Side-chain swaps in a minibinder for carboxymuconolactone decarboxylase

A serine on the carboxymuconolactone decarboxylase of Streptomyces offers both its hydroxyl and its backbone for hydrogen bonding, amid a largely nonpolar site with scattered charges. A 72-residue minibinder covers this site with two helices. The structures and all effects on binding described here are a prediction model's guesses, presumably sensible but never measured.

Target sequence: MLSILAGGVTVPQDLSSRTAGAVALLKESPHTLDGFLKLSEIFESTTLDPHSRETVVLTVAARNQCHLCVDMHEAKFAALGPAPERARLDAVRRFTLQVLAASGAVSDAELEAFFAHGYTRQNALEVVLGIGTYTVSTFANRLTRAA

Starting binder: MSKEEKIRELLQILVSPADQVFNAEVAYYRVERTSKSEKAKKDAKKLTDKIKKDLIKKERYTEKKLREVVSQ

This is the structural model for those sequences.
């Protein structure tokens, strides 16, 4: 993930056209599009702060190699303004990868490491929600070649 | 204003057109799925295409400005 603070900002290109194309392909299944829209609305209402939410999404998008999703959400992350401590965001990124790698069966030590940065058990479940939500969109974009 | 602040402001401007295009596509999708009127579907498509064209133009301008700032 590139950041403005690291000085390696990649300027996103054609986000609107690429987004329109992805939606056009995804609506081939109205149920899949409707499901994603509902899940994303619910995820945006969670108790994770906005920077943490975008970090979860970026982690899933990068891991699932959805380049459109990475480009869009890097821009959204940067546009949120000053971020919390990097260690906190690194912790939620790491926890997200741990959940993905273990299919949810993270160790007690991994949970405690996540909590040590001020996250809650509720936040851990909200990471699961974000993983599910953005697996729908990232897998769909890869399947349809919209990525 | 710092280079980082300029970049952040331009990214905020850049994200808005893409979000609006997403919302316009979803709105068109809902008309397409629910309307029984072919005229309403055609009118919604024309409106969506115009909205997308205007937003893409704004996006291109903002991308150009952002590239100029980043390259400094």
């Amino acid at each position: 993930m590139l950041s403005i603070l690291a000085g390696g900002v990649t300027v996103p290109q054609d986000l609107s056209s690429r987004t329109a194309g992805a939606v056009a392909l995804l609506k081939e299944s109205p149920h899949t599009l409707d499901g994603f829209l509902k899940l994303s609305e619910i995820f945006e209402s969670t108790t994770l702060d906005p920077h943490s939410r975008e970090t979860v999404v970026l982690t899933v998008a990068a891991r699932n190699q959805c380049h459109l999703c990475v480009d869009m959400h890097e821009a959204k992350f940067a546009a949120l303004g000053p971020a919390p401590e990097r260690a906190r965001l690194d912790a939620v990124r790491r926890f997200t990868l741990q959940v993905l790698a273990a299919s949810g069966a993270v160790s007690d030590a991994e949970l405690e490491a996540f909590f040590a940065h001020g996250y809650t058990r509720q936040n851990a479940l909200e990471v699961v929600l974000g993983i599910g939500t953005y697996t729908v969109s990232t897998f769909a974009n890869r399947l349809t070649r919209a990525a | 204003m710092s280079k980082e602040e300029k970049i952040r402001e331009l990214l905020q401007i850049l994200v808005s057109p893409a979000d609006q295009v997403f919302n316009a596509e979803v709105a068109y999708y809902r008309v397409e799925r629910t309307s029984k009127s072919e005229k309403a579907k055609k009118d919604a498509k024309k409106l969506t295409d115009k909205i997308k064209k205007d937003l893409i133009k704004k996006e291109r301008y903002t991308e150009k400005k952002l590239r100029e700032v980043v390259s400094q």

Each mutant is built on the best design so far, initially the starting binder, and compared with it. Swaps are always in the binder, and target residues are marked as such.

The first mutant combines Q12G and F22S in the first helix. Q12 rests on target A79 and hydrogen-bonds to its backbone, while F22 lies against target T19, V23 and L37. Predicted affinity is far lower, and the binder has no reliable placement. Serine probably leaves the nonpolar patch under the ring uncovered, although glycine may also weaken the helix.

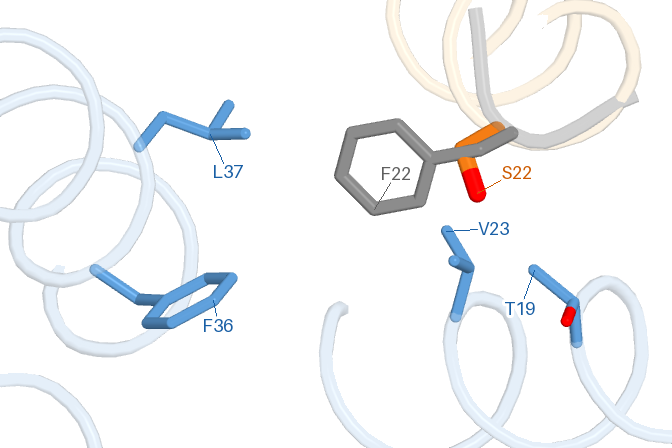
F22S overlaid on the earlier pose, with the old side chain gray, the new one orange, and target T19, V23, F36 and L37 blue. Dashes in these pictures mark polar contacts in a single prediction; a bond that most other predictions lack is treated as absent in the text.

A18M changes a residue that sits against target L15 and M72, and K52I changes one in the second helix that grazes target A20. The calculation strongly disfavors the pair. M18 keeps the alanine's partners, and binder F22 and I56 gain contacts with target F36 and S16, respectively. The contacts do not explain the loss, though methionine may crowd a space suited to alanine.

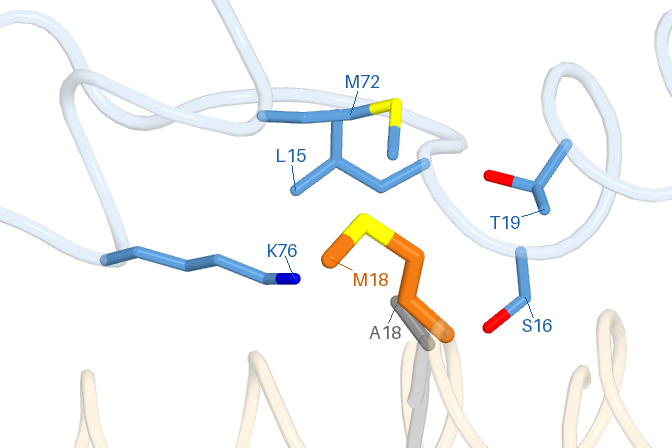
A18M among target L15, S16, T19, M72 and K76.

Next, Q12M replaces the glutamine on target A79, and E59R replaces a second-helix glutamate that hydrogen-bonds to the hydroxyl and backbone of target S16, the serine introduced above. This mutant is a much poorer predicted binder. No dependable complex emerges, plausibly because arginine cannot accept hydrogen bonds as a carboxylate does.

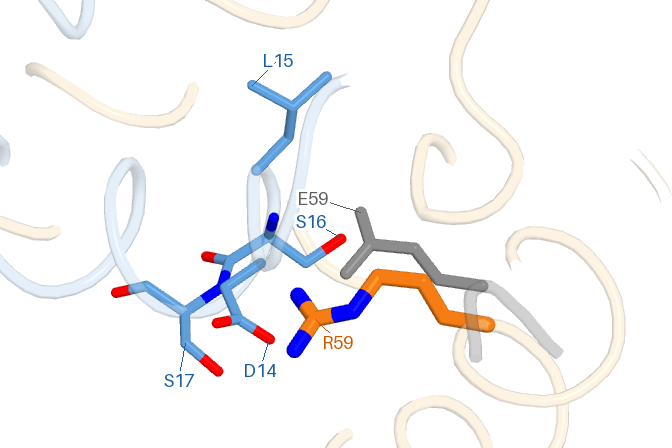
E59R overlaid on the earlier pose, beside target D14, L15, S16 and S17.

V21N comes with Y29L. V21 touches target S16 and A20, while Y29 lies across target K27, P30, L33 and D34, hydrogen-bonding to that aspartate and the proline's backbone. The swaps are expected to reduce affinity sharply, and the new contacts are uncertain. Leucine lacks both the broad ring and the hydroxyl of tyrosine, which could account for part of the loss.

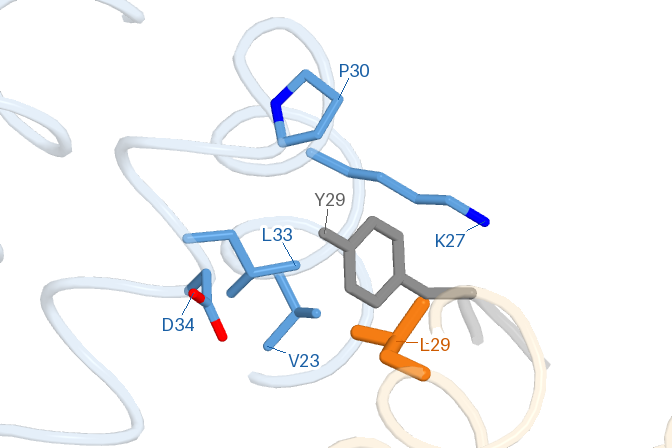
Y29L with target V23, K27, P30, L33 and D34.

E63G and R67W both alter the second helix. E63 touches target Q13 and hydrogen-bonds to the backbone of target D14, despite their like charges, and R67 rests on target V11. Predicted affinity is lower. W67 stays on target V11, which G63 only brushes. Losing the hydrogen bond and placing glycine in a helix may cost more than relieving the repulsion gains.

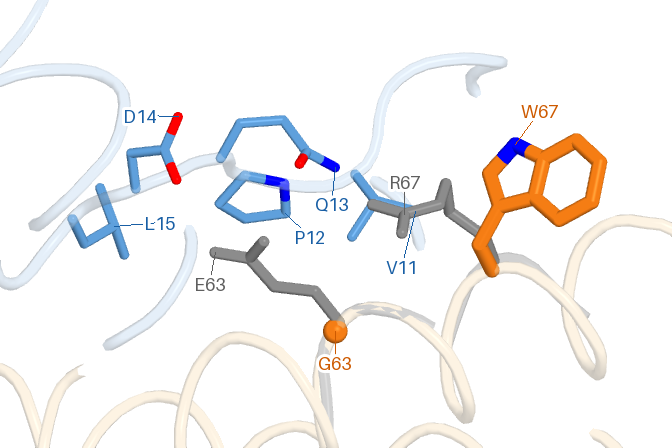
E63G and R67W beside target V11, P12, Q13, D14 and L15.

In the mutant carrying E4W and L66Y, the original glutamate hardly reaches target L5, and the leucine leans on target V11. The pair is predicted to destabilize the complex. W4 now meets target V9, while Y66 covers target V11 and P12 and hydrogen-bonds to the backbone of target T10. These gains leave the outcome unexplained, a reminder that added contact need not improve a design.

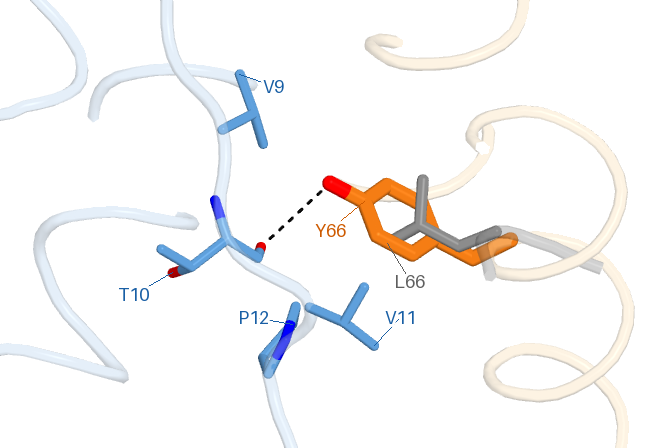
L66Y against target V9, T10, V11 and P12.

V21N returns with E59S, so that two residues touching target S16 change together. The result is a poorer predicted binder. N21 hydrogen-bonds to that serine, but S59 scarcely reaches it. Binder A18 also loses its backbone hydrogen bond there, and binder E32 its salt bridge to target K27. The asparagine's new bond apparently cannot make up for what is lost.

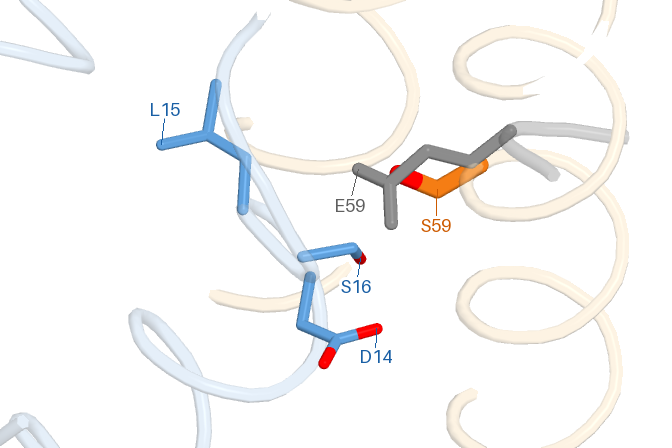
E59S near target D14, L15 and S16.

E4D and R30P change first-helix residues that only skim target L5 and L37, respectively. Predicted affinity falls steeply, and the binder's position becomes uncertain. Proline lacks the amide hydrogen that a helix needs, so it may distort the stretch carrying binder Y29 and R33.

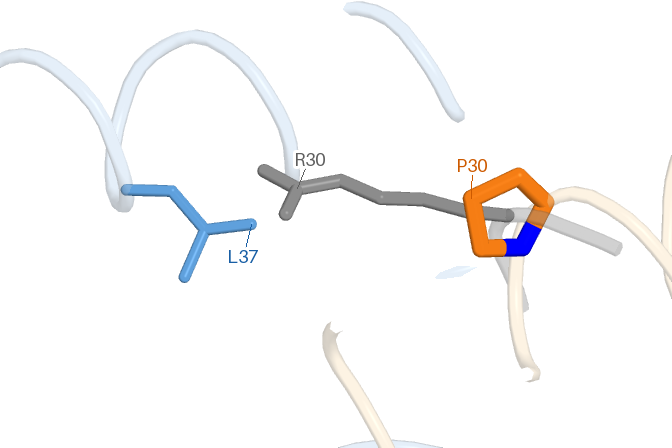
R30P overlaid on the earlier pose, next to target L37.

E59F replaces the carboxylate bonded to target S16, and R67S the arginine lying on target V11. Together they are predicted to destabilize the complex greatly. There is no trustworthy arrangement to inspect, but a phenyl ring cannot reproduce the glutamate's hydrogen bonds, which is a likely contributor.

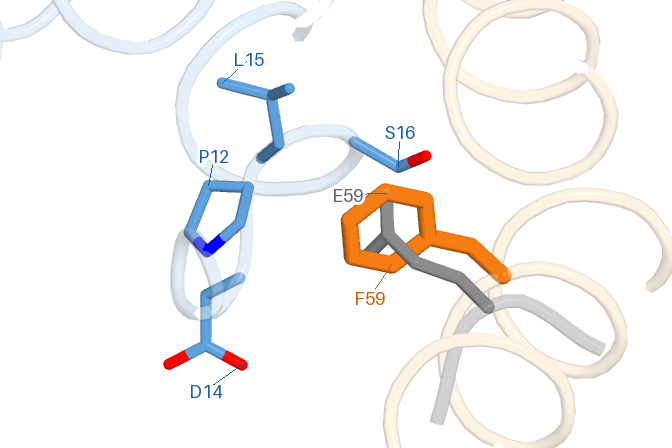
F59 from the E59F swap, with target P12, D14, L15 and S16.

V26T alters the valine resting on target L37, while R67W again replaces the arginine on target V11. This combination is disfavored by the calculation. Both new side chains keep those partners, but binder Y29 loses its contact and hydrogen bond with target D34. A polar threonine one turn away may unsettle the tyrosine, though the tryptophan could also be responsible.

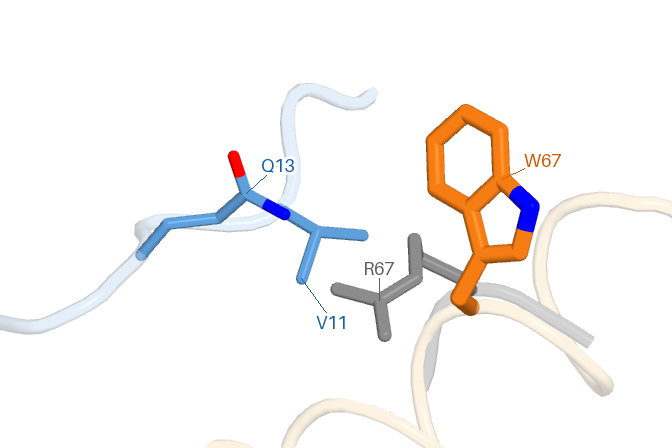
R67W beside target V11 and Q13.

R30Y, at a position in glancing contact with target L37, is paired with E59R at the glutamate that holds target S16. Predicted affinity is much lower, and no convincing complex forms. Arginine at position 59 has now fared badly with different companions, which strengthens the suspicion that this spot needs a hydrogen-bond acceptor.

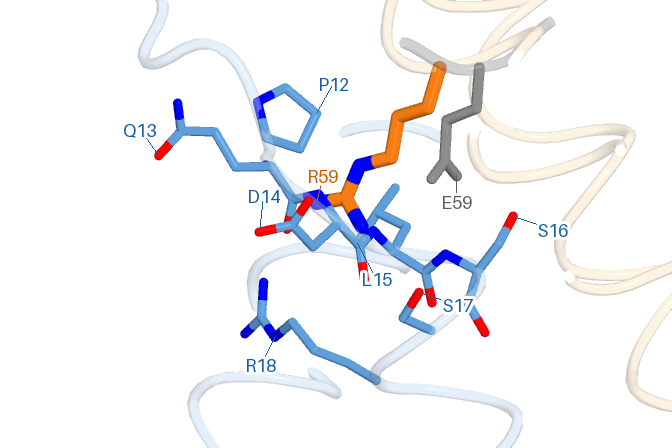
E59R overlaid on the earlier pose, along target residues P12 to R18.

V21Y and V70M enlarge two valines, the first against target S16 and A20 and the second just within reach of target V9 and V11. The mutant is a far poorer predicted binder, with no well-defined placement. Tyrosine may be too bulky where the binder's helix passes close to these small target residues.

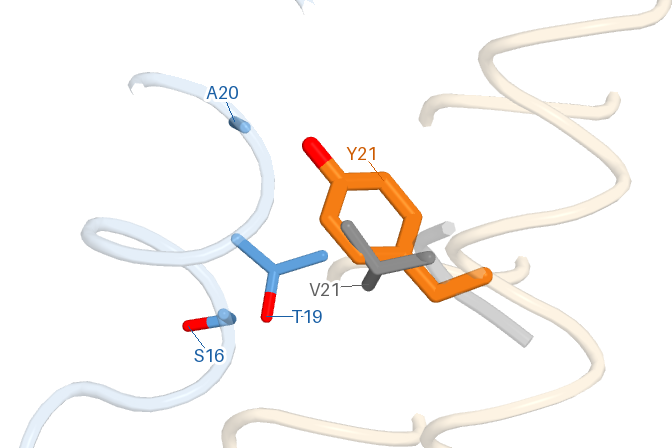
V21Y facing target S16, T19 and A20.

D19E lengthens the acid that forms a salt bridge with target K76, and L55A trims a second-helix leucine that has no consistent target contact. The swaps are expected to enhance affinity, and both are carried forward in the new best design so far. E19 keeps the salt bridge, and A55 lightly touches target S16. Binder E59 gains contact with target D14 and a hydrogen bond to the backbone of target L15, while binder A18 loses its bond to target S16. The longer acid may reach the lysine more comfortably, or the alanine may let the second helix settle closer.

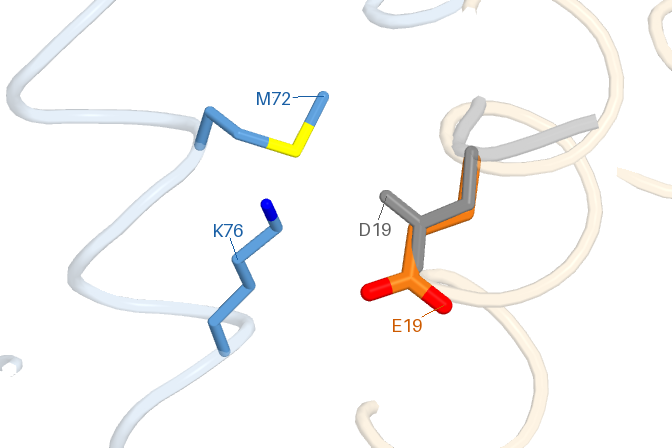
D19E with target M72 and K76.

On this background, Q12H replaces the glutamine at target A79, and L66I the leucine on target V11. Predicted affinity is lower. Both new residues still touch those partners, and binder V70 gains contact with target V9 as binder L11 loses it with target A78. Such small shifts offer no clear cause, although isoleucine generally suits a helix less well than leucine.

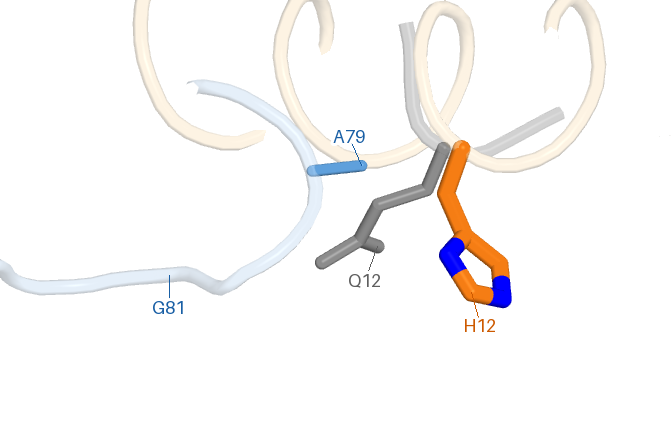
Q12H near target A79 and G81.

R8M changes a first-helix arginine that grazes target A78 and G81, and E19D restores the shorter acid opposite target K76. The calculation disfavors this mutant. M8 settles against target L2, L5 and A78, and D19 retains the salt bridge. Binder A18 regains its bond to target S16, but binder Q12 loses its bond to the backbone of target A79. The result fits a preference for glutamate at position 19, though the methionine prevents a clean test.

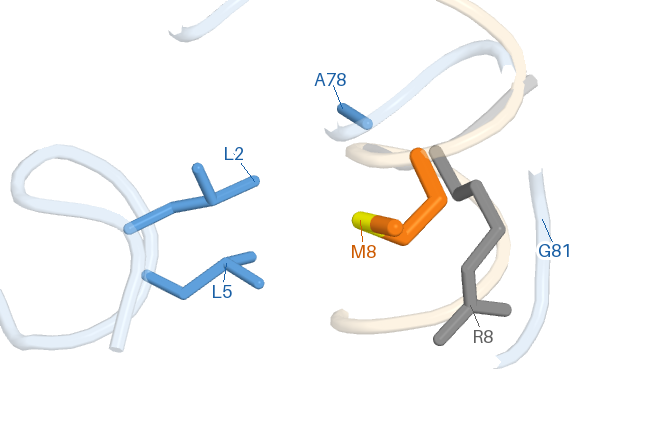
R8M among target L2, L5, A78 and G81.

R33N shortens an arginine that rests on target P30 and pairs with target D34, while T48Y enlarges a second-helix residue with no lasting target contact. The pair is expected to reduce affinity severely, and the binder cannot be placed with any certainty. Asparagine has neither the charge nor the reach of arginine, and the tyrosine might separately disturb the binder's fold.

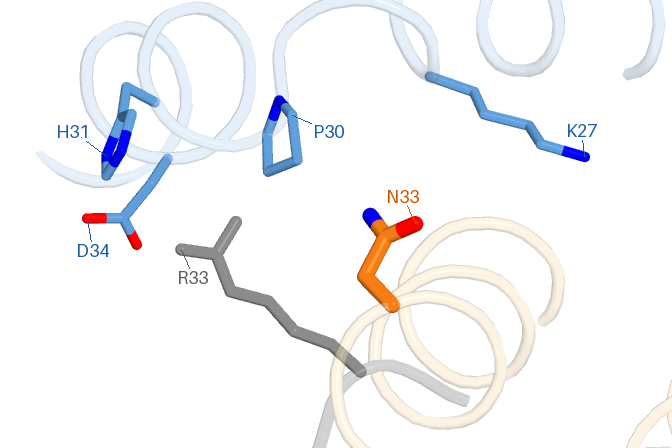
R33N with target K27, P30, H31 and D34.

E59D shortens the glutamate that hydrogen-bonds to target L15 and S16 while lying close to the like charge of target D14. With it, R67E reverses the charge of the residue on target V11. Predicted affinity is far higher, and this becomes the best design so far. D59 holds the hydroxyl and backbone of target S16 without pressing against target D14, and E67 stays on target V11 while adding a hydrogen bond to target Q13. Binder A18 recovers its bond to target S16, which binder V21 no longer rests on, and binder K52 and I56 meet target A20 and S17, respectively. The shorter acid plausibly eases repulsion and draws the helix in, but either swap could supply the gain.

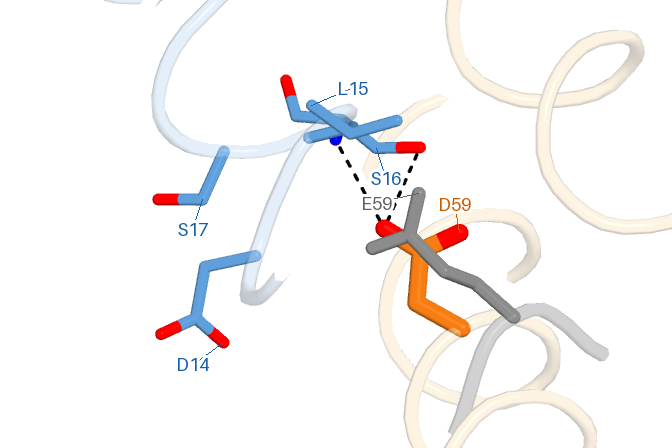
E59D beside target D14, L15, S16 and S17.

That mutant is the best design overall. It carries D19E, L55A, E59D and R67E, has a confidently modelled interface, and is a far better predicted binder than the starting design.

Final binder: MSKEEKIRELLQILVSPAEQVFNAEVAYYRVERTSKSEKAKKDAKKLTDKIKKDAIKKDRYTEKKLEEVVSQ

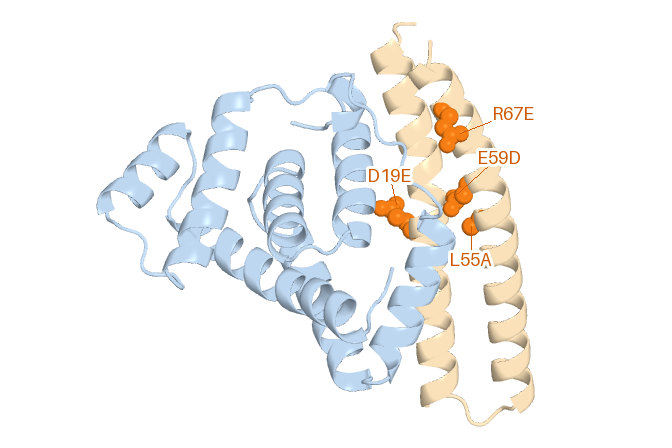
The final complex, with the target pale blue, the binder pale orange and the side chains that differ from the start as orange spheres.

For this target, the predictions favor a first helix that lays nonpolar side chains along the site: F22 on target T19, V23 and L37, V26 beside it, and Y29 using its ring and hydroxyl at target P30 and D34. They favor compact residues at binder positions 18 and 21, glutamate at 19 opposite target K76, and keeping Q12 and R33. On the second helix, they favor a short carboxylate at 59 to accept hydrogen bonds from target S16, glutamate at 67 to reach target Q13, and alanine at 55.

Because the swaps came in pairs, each preference is an inference. The calculations argue most consistently against giving up the acid at binder position 59. They also discourage bulk at 18 and 21, aromatic rings at 66 and 67, loss of the rings at 22 and 29, and glycine or proline within the helices.